Researcher: The target is the antirepressor from Clostridium, with the sequence MKELQVLNNKNLTLESTEVSEMTGKEHKNLMRDIRNYVGILEGSNLSSHDYFIESTYINSQNKEQPCYLLTKMGCEMVANKMTGKKGVLFTAKYVKRFNQIEQNELPKISTELRAILMLDNKTIEIEEKVTNLENNIPLFNVECKELQALVRKIGIKTLGGYKTPAYNDRSLRTKVYTDIQHQLKREFGVTRYEAIKRKQLDKAKEILVSYTVPVYLKEEIFNTNNQEEWEC
The binder is a minibinder, and its starting sequence is MSDEELFEKLEEAIKKKDPEEGLRILRIFAKRLFKRRKSKAKSGESVLEETKKLRRLKRFFLKVMAIIRRKKRQ

The two are predicted to dock like this:
């Protein structure tokens, strides 16, 4: 069963050099008019890219020159500023040209290229907003577990390893882990390390890797790990 | 080939008025970007970079189509 697909043709465009020919306007004059329209649209918080897209073309002297690509909405705006017979004729021409493109050119375009034409500014704006929200929310459970694992790893290293007297001293072990978490929380101004933002995760890991135990705990660790020497 | 190298080759194709080469690169690059975007979406990673590159690629596609239409008018 074949679904009928409505193709969004809002993104099809005509080059301003072609529009210049259709209107009878010199391209230089058309470019001036379009720049004015873009300035008005941007000053009014309207998306100018729905009408006019900045581009370039290669002229007869093989030099790159500025132009615009005009959507149907852009062509309509140009037509609305024209009067009389010229406006009617231009409207007939650009409507016919867009219909020819839809009927004769679009069916020949690959799936990937048709998908590009379906993209719009709203999609990009939504992706930006989603990314910003993700970066500013607290850590997910799995990210919290990653930090907890790193804290444990650094604590074991600081205490001298799994099988040392300092690691097996519950009070001393707790002091070291508490200090590691306190240093981390101070750096981000949070009361719980779960409140660290996702954008801060890499920095948090960097701080943990560079952890330096306070002098008084360093001495206590050293003394505890050398306790067998004194008892013998 | 890097993404930026592919954009540079698209610029060259447009400058040479070679729409066949332009379309060839566009198809390859679009396929790469949509595949990467789909993979990142599935794993919960941000797709913003790929989406921005696809918008940039759309502008190149519109230029290539303009070259084709200009040649047909001639």
């Amino acid at each position: 069963m074949k679904e009928l697909q409505v193709l969004n043709n809002k993104n099809l465009t005509l080059e301003s050099t072609e529009v210049s020919e259709m209107t009878g306007k010199e391209h230089k004059n058309l470019m001036r008019d379009i720049r004015n329209y873009v300035g008005i649209l941007e000053g009014s918080n309207l998306s100018s890219h729905d009408y006019f897209i900045e581009s370039t073309y290669i002229n007869s002297q093989n030099k790159e020159q500025p132009c615009y690509l005009l959507t149907k909405m852009g062509c309509e705006m140009v037509a609305n500023k024209m009067t009389g017979k010229k406006g009617v004729l231009f409207t007939a021409k650009y409507v016919k040209r867009f219909n020819q493109i839809e009927q004769n050119e679009l069916p020949k375009i690959s799936t990937e290229l048709r998908a590009i034409l379906m993209l719009d500014n709203k999609t990009i704006e939504i992706e930006e907003k989603v990314t910003n929200l993700e970066n500013n929310i607290p850590l997910f459970n799995v990210e919290c577990k990653e930090l907890q694992a790193l804290v444990r790893k650094i604590g074991i290293k600081t205490l001298g390893g799994y099988k040392t007297p300092a690691y097996n001293d519950r009070s001393l072990r707790t002091k070291v882990y508490t200090d590691i978490q306190h240093q981390l929380k101070r750096e981000f101004g949070v009361t719980r390390y779960e409140a660290i933002k996702r954008k801060q995760l890499d920095k948090a890991k960097e701080i943990l890797v560079s952890y330096t135990v306070p002098v008084y705990l360093k001495e206590e660790i050293f003394n505890t790990n050398n306790q067998e020497e004194w008892e013998c | 080939m890097s993404d930026e190298e592919l954009f540079e080759k698209l610029e060259e194709a447009i400058k040479k008025k070679d729409p066949e080469e332009g379309l060839r690169i566009l198809r390859i690059f679009a396929k790469r970007l949509f595949k990467r975007r789909k993979s990142k979406a599935k794993s919960g990673e941000s797709v913003l970079e790929e989406t921005k590159k696809l918008r940039r690629l759309k502008r190149f596609f519109l230029k290539v189509m303009a070259i084709i239409r200009r040649k047909k008018r001639q």
Everything said here about structure and binding comes from model predictions, so none of it should be taken as an experimental finding. The first candidate is L to R at position 57. Is predicted binding tighter or looser after that substitution?

Modeller: L57 sits on the binder's third helix and packs against I116, a helical residue of the target. Looser, and by a large margin in the predictions. With R57 the model no longer settles on a clear way of docking, so there are no new contacts to describe. A likely reason is that a long, charged side chain is a poor partner for isoleucine, where leucine offered a nonpolar surface. The parent sequence keeps L57.

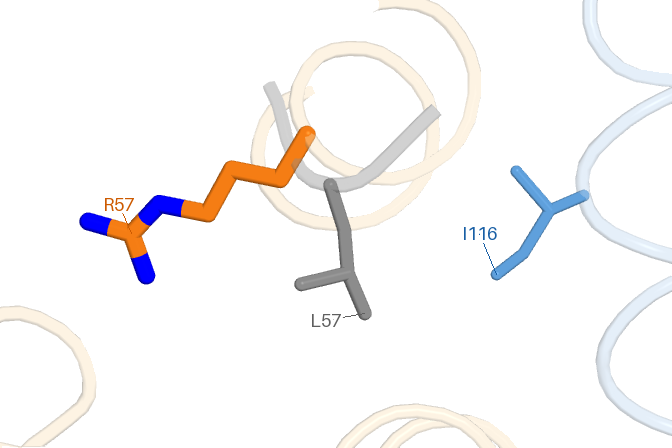
L to R at position 57, with the old side chain in gray, the new one in orange and the target's I116 in blue, the variant being laid onto the earlier design's pose. Dashes in these pictures mark polar contacts in a single prediction; the discussion ignores those that don't recur across predictions.

Researcher: The next candidate is L to Q at position 54, on the same helix. Does it disrupt the binder's predicted association with the target?

Modeller: L54 makes only light contact with the target, grazing I116 and L119. Yes, association is predicted to be disrupted, plainly though not as severely as with R57. Again the model finds no well-defined arrangement for the variant. Glutamine's polar amide probably suits these nonpolar neighbours less well than leucine does. L54 stays.

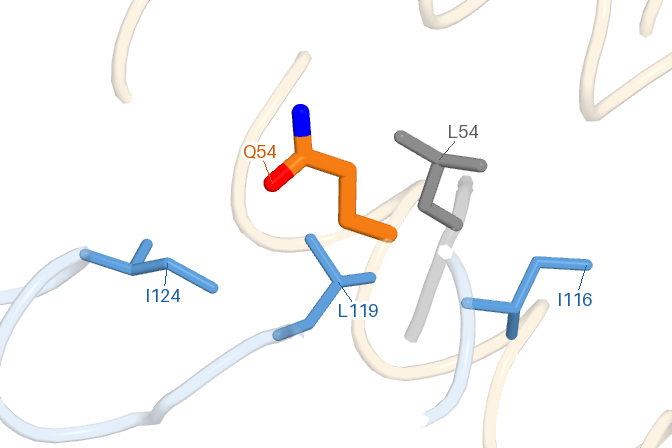
L to Q at position 54, shown with I116, L119 and I124 of the target.

Researcher: Now two substitutions together: L to M at position 48 and R to M at position 73. Describe the change in predicted affinity.

Modeller: These residues lie far apart on helix 3. L48 packs on the target's E127, E128 and T131. R73 packs on E18 and forms salt bridges with E18 and E21, although it also sits close to R97, a like charge. Predicted affinity falls, by a plain amount, and the docked pose is lost. Methionine at 73 cannot supply the positive charge that faced two glutamates, which may contribute, but the candidate cannot show how much each substitution matters. The parent sequence is unchanged.

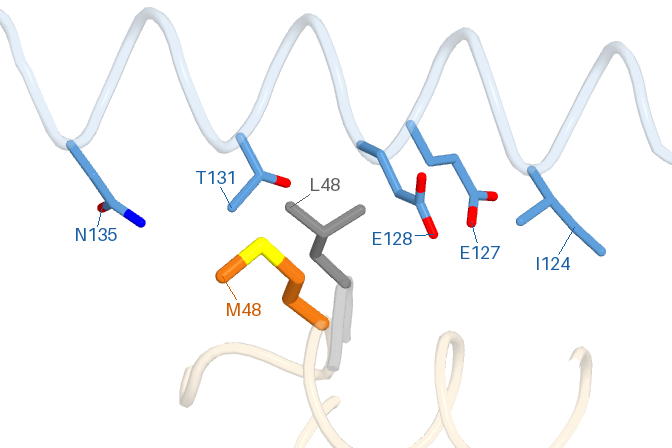
L to M at position 48, shown with I124, E127, E128, T131 and N135 of the target.

Researcher: Another pair: R to E at position 55 and L to A at position 62. Is this a neutral change as far as predicted binding goes?

Modeller: In the parent sequence R55 packs on the target's I124, and L62 packs on L69. Yes, roughly neutral in the predictions, so the parent sequence is kept. E55 still packs on I124, while A62 only brushes T13, I53 and L69. The whole pose shifts. The binder's K58 gains packing and a hydrogen bond with N11, and its R59 gains a hydrogen bond with H49. In exchange, S46 loses its hydrogen bond to T131, L48 its packing on T131, and K52 its packing on E128. These gains and losses may roughly cancel.

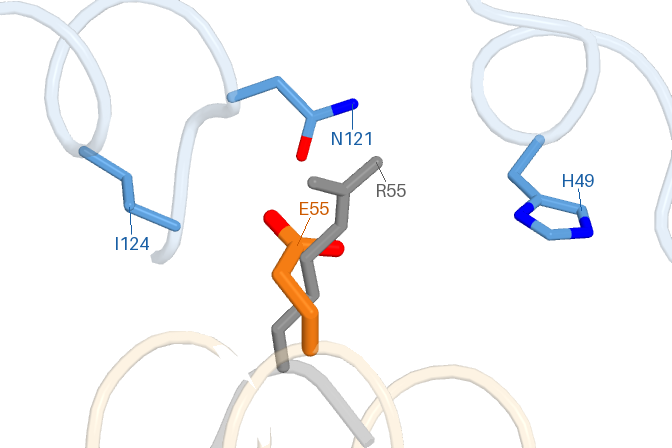
R to E at position 55, shown with H49, N121 and I124 of the target.

Researcher: Position 55 again, this time alone: R to Q. Tell me whether it affects how the binder is predicted to bind the target.

Modeller: The starting point is the same, R55 packing on I124. It seems to: predicted binding improves, and Q55 is carried forward. Yet the new side chain also packs on I124, and no other contact is seen to change. The contacts therefore don't explain the gain.

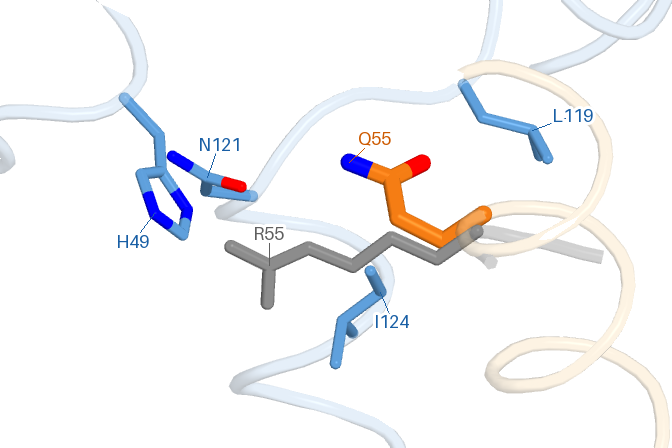
R to Q at position 55, shown with H49, L119, N121 and I124 of the target.

Researcher: With Q55 in place, the next candidate combines F to L at position 34 with F to L at position 61. How does it stack up against the parent sequence on predicted binding?

Modeller: F34, on helix 2, packs on the target's A115 and I116. F61, on helix 3, packs on I109, L113 and L117. The variant comes out ahead, and both leucines join the parent sequence. L34 now packs on E112, and L61 keeps L113 and L117 but not I109. Elsewhere, the binder's A66 loses its packing on E15. Both positions stay nonpolar, but the listed contacts shrink rather than grow, so they don't account for the improvement. Nor can it be assigned to one leucine over the other.

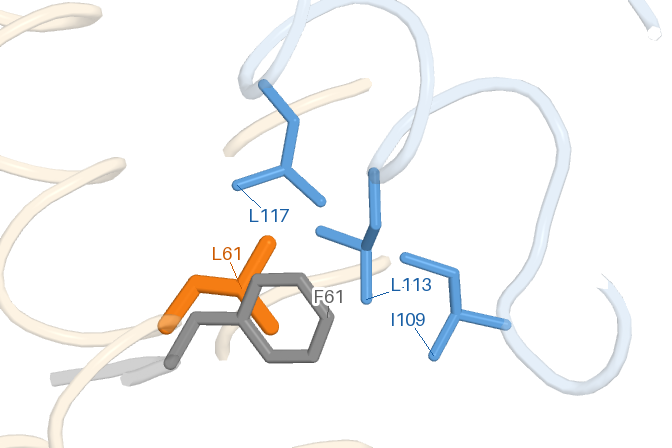
F to L at position 61, shown with I109, L113 and L117 of the target.

Researcher: Next is R to Y at position 59. Tighter or looser predicted binding?

Modeller: In the current parent sequence R59 packs on the target's H49 and hydrogen-bonds to it. Tighter, according to the predictions, so Y59 is carried forward. The tyrosine packs on I53 instead. Other binder residues gain contacts too: K17 hydrogen-bonds to the backbone of N59 on the target, S46 to T131, and A66 packs on E15 again. One plausible reason is that an aromatic ring makes a better neighbour for isoleucine than a charged arginine would.

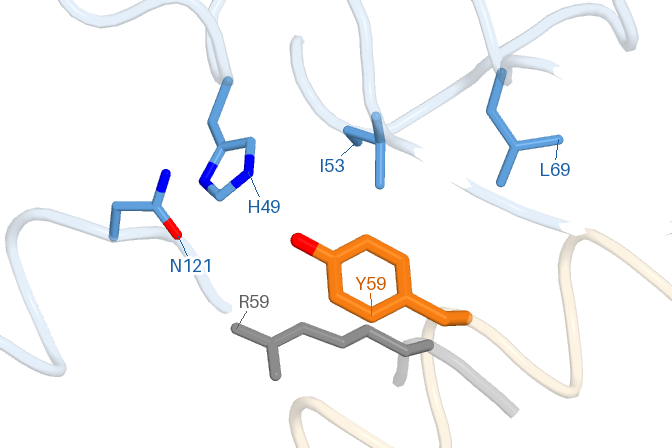
R to Y at position 59, shown with H49, I53, L69 and N121 of the target.

Researcher: Then a pair, S to Q at position 46 and K to N at position 58. Does it disrupt the predicted association?

Modeller: S46, in a loop, hydrogen-bonds to T131. K58, on helix 3, does more: it packs on N11, I116 and L117, hydrogen-bonds to N11, and hydrogen-bonds to the backbone of L119. Yes, association is predicted to be strongly disrupted, and no clear pose remains. Asparagine is shorter than lysine and uncharged, so it may be unable to replace that set of contacts. Since S46 changed as well, the blame can't be fixed on position 58 alone. Both original residues stay.

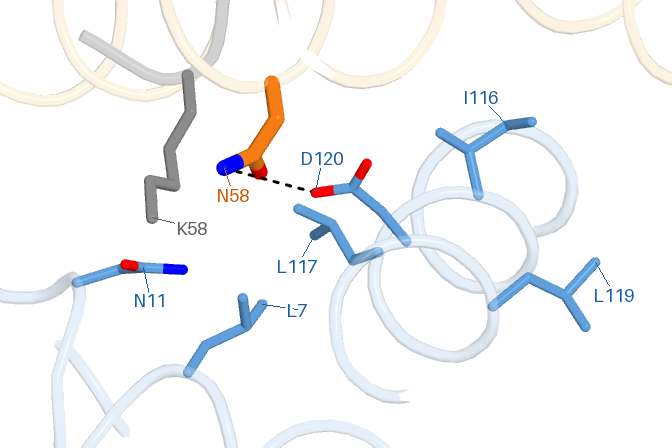
K to N at position 58, shown with L7, N11, I116, L117, L119 and D120 of the target.

Researcher: Now Q to M at position 55 together with L to F at position 61. Describe the change in predicted affinity.

Modeller: Q55 now hydrogen-bonds to the target's N121 as well as packing on I124, and L61 packs on L113, I116 and L117. Predicted affinity holds about steady, so the parent sequence keeps Q55 and L61. M55 packs on L119, D120 and I124, and F61 adds I109 to the three residues leucine already touched. Against that, L26 loses L113, L62 loses L117, and R69 loses a salt bridge with E18. The extra packing may simply be offset by what goes missing.

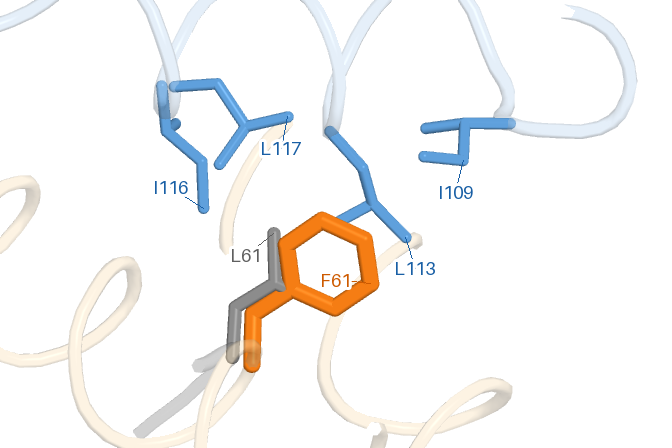
L to F at position 61, shown with I109, L113, I116 and L117 of the target.

Researcher: A single substitution next: L to A at position 48. Is it neutral for predicted binding?

Modeller: In this parent sequence L48 packs on the target's E128. No, it's detrimental, by a plain amount in the predictions. A48 just grazes T131. The binder's K58 picks up a hydrogen bond to N121, but K52 loses its salt bridge with E128. Alanine's small side chain probably leaves too little surface in contact here. L48 remains.

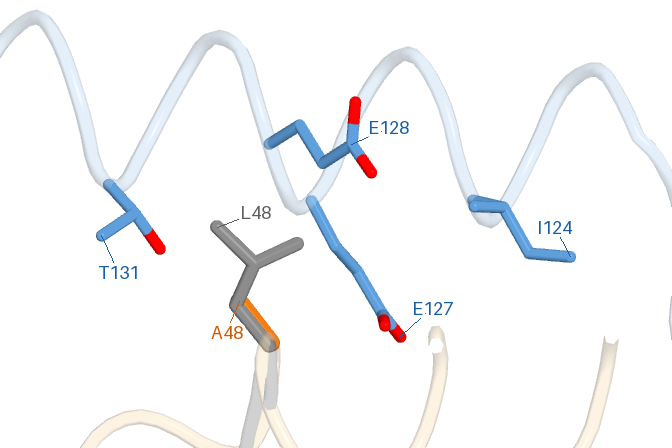
L to A at position 48, shown with I124, E127, E128 and T131 of the target.

Researcher: The following candidate changes K to L at position 58 and R to Y at position 70. Tell me whether that affects how the binder is predicted to bind.

Modeller: K58 has the contacts described earlier, with N11, I116, L117 and the backbone of L119. R70, further along helix 3, forms a salt bridge with the target's E15. It seems to: predicted binding weakens greatly, and the model finds no settled pose. Both substitutions remove a positive charge, which could well be costly beside E15, but the pair doesn't reveal which loss matters more. The parent sequence keeps K58 and R70.

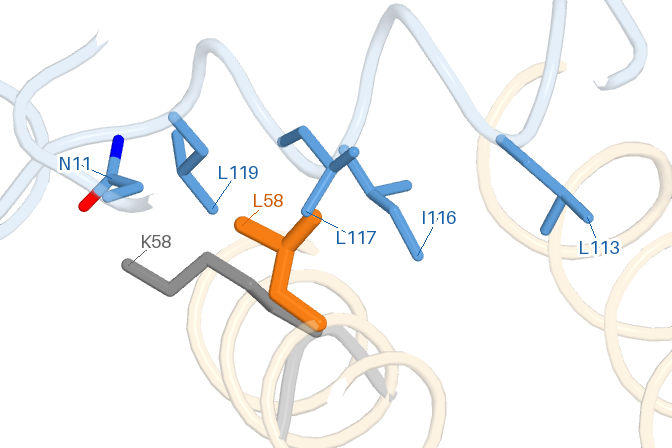
K to L at position 58, laid onto the earlier design's pose and shown with N11, L113, I116, L117 and L119 of the target.

Researcher: Q to M at position 55 returns, now without a partner. How does it stack up against the parent sequence?

Modeller: Q55 still packs on I124 and hydrogen-bonds to N121. Roughly level in the predictions, so Q55 is retained. M55 packs on L119, D120 and I124 but makes no hydrogen bond to N121, and the binder's K72 ends up near K108, a like charge on the target. Wider packing may be paying for the lost polar contact, with no net gain.

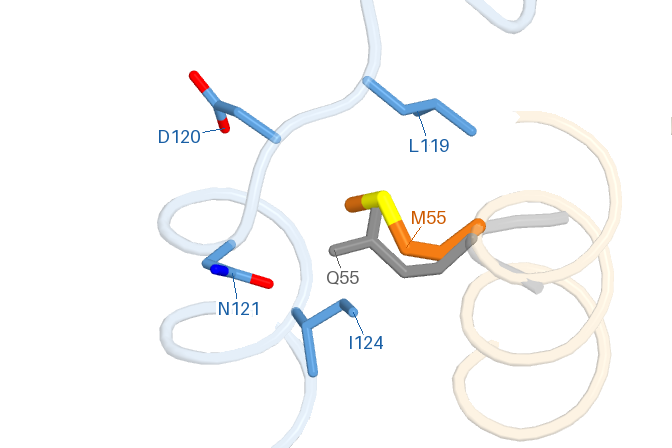
Q to M at position 55, shown with L119, D120, N121 and I124 of the target.

Researcher: Next, K to N at position 17 with L to M at position 54. Tighter or looser predicted binding?

Modeller: K17, in a loop, packs on the target's I58 and hydrogen-bonds to the backbone of N59. L54 still only grazes I116 and L119. Tighter, the model predicts, and both substitutions enter the parent sequence. N17 makes no lasting contact with the target, whereas M54 packs on I116. A30 also gains I116, L34 gains A115, and K63 gains packing on S55. R27 loses S110, L61 loses I116, and K63 loses a hydrogen bond to T56. Methionine's nonpolar contact with I116 may help, but the two substitutions haven't been separated.

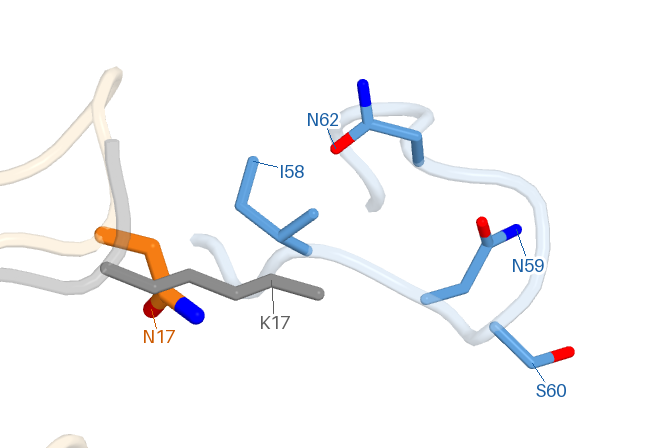
K to N at position 17, shown with I58, N59, S60 and N62 of the target.

Researcher: Position 70 comes up alone: R to L. Does this disrupt the predicted association?

Modeller: R70 forms its salt bridge with E15 and also packs on Y57 of the target. Yes, association is predicted to be disrupted, and severely. L70 barely reaches E15 and T17. Leucine has no charge to pair with E15, which is the likeliest reason. Here nothing else was changed, so the loss belongs to this position. R70 stays.

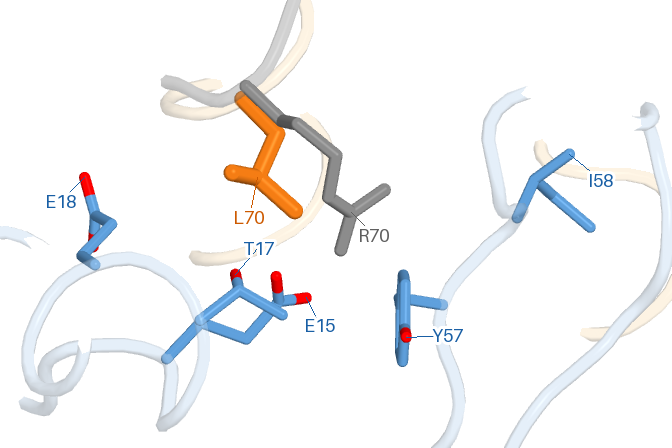
R to L at position 70, shown with E15, T17, E18, Y57 and I58 of the target.

Researcher: And R to L at position 27, on helix 2? Describe the change in predicted affinity.

Modeller: R27 has only slight contact with S110, E112 and L113. Predicted affinity holds about steady, and the parent sequence keeps R27. L27 packs on E112, but L26 loses its packing on L113 and L34 loses A115. Those small shifts may balance out.

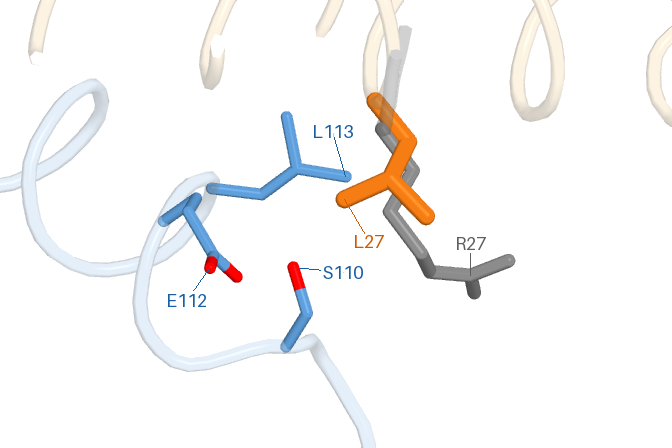
R to L at position 27, shown with S110, E112 and L113 of the target.

Researcher: Which design stands as the overall best?

Modeller: The one that took on N17 and M54, which also carries L34, Q55, Y59 and L61. It is predicted to bind far better than the starting design, and its sequence is MSDEELFEKLEEAIKKNDPEEGLRILRIFAKRLLKRRKSKAKSGESVLEETKKMQRLKYFLLKVMAIIRRKKRQ

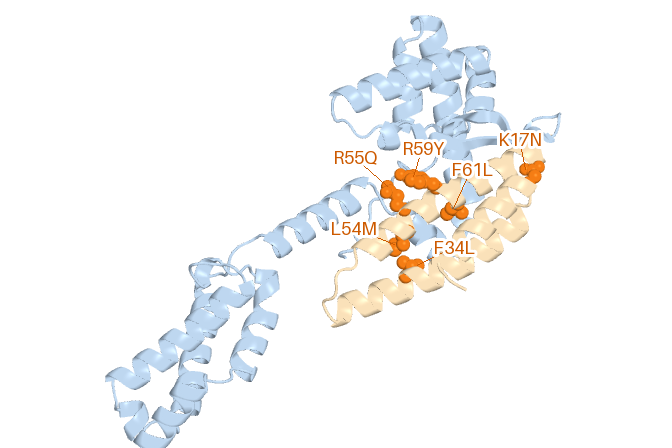
The whole final complex, with the target in pale blue, the binder in pale orange and the side chains that differ from the start as orange spheres.

Researcher: What does this target want from a binder, then?

Modeller: The predictions favor a nonpolar strip along helices 2 and 3, facing the target's L113, I116 and L117. Position 57 should stay nonpolar, since arginine there is heavily penalized. Position 54 also favors a nonpolar residue: glutamine is predicted to hurt, while methionine appears in a better design, though alongside N17. Leucines at 34 and 61 serve well as a pair, and bulkier phenylalanine at 61 brings no clear gain.

Around that strip, the predictions favor positive charge where the target is acidic. R70 opposite E15 is the clearest case, because leucine alone there is very costly. R73 near E21, R69 near E105 and R37 near E127 fit the same pattern, but 73 was changed only in a pair, and 69 and 37 were never varied. K58 touches N11, the L119 backbone and the nonpolar strip at once. Both candidates that replace it fare far worse, though each carries a second substitution.

At 48, leucine is favored over alanine beside E127, E128 and T131. At 59, tyrosine is favored over arginine, meeting H49 and I53. Position 55 is more forgiving: glutamine improves on arginine, and methionine roughly matches glutamine. Position 27 tolerates either arginine or leucine.

What to avoid, then, is charge or a polar amide against I116, the loss of positive charge facing E15, and a side chain too small to fill position 48.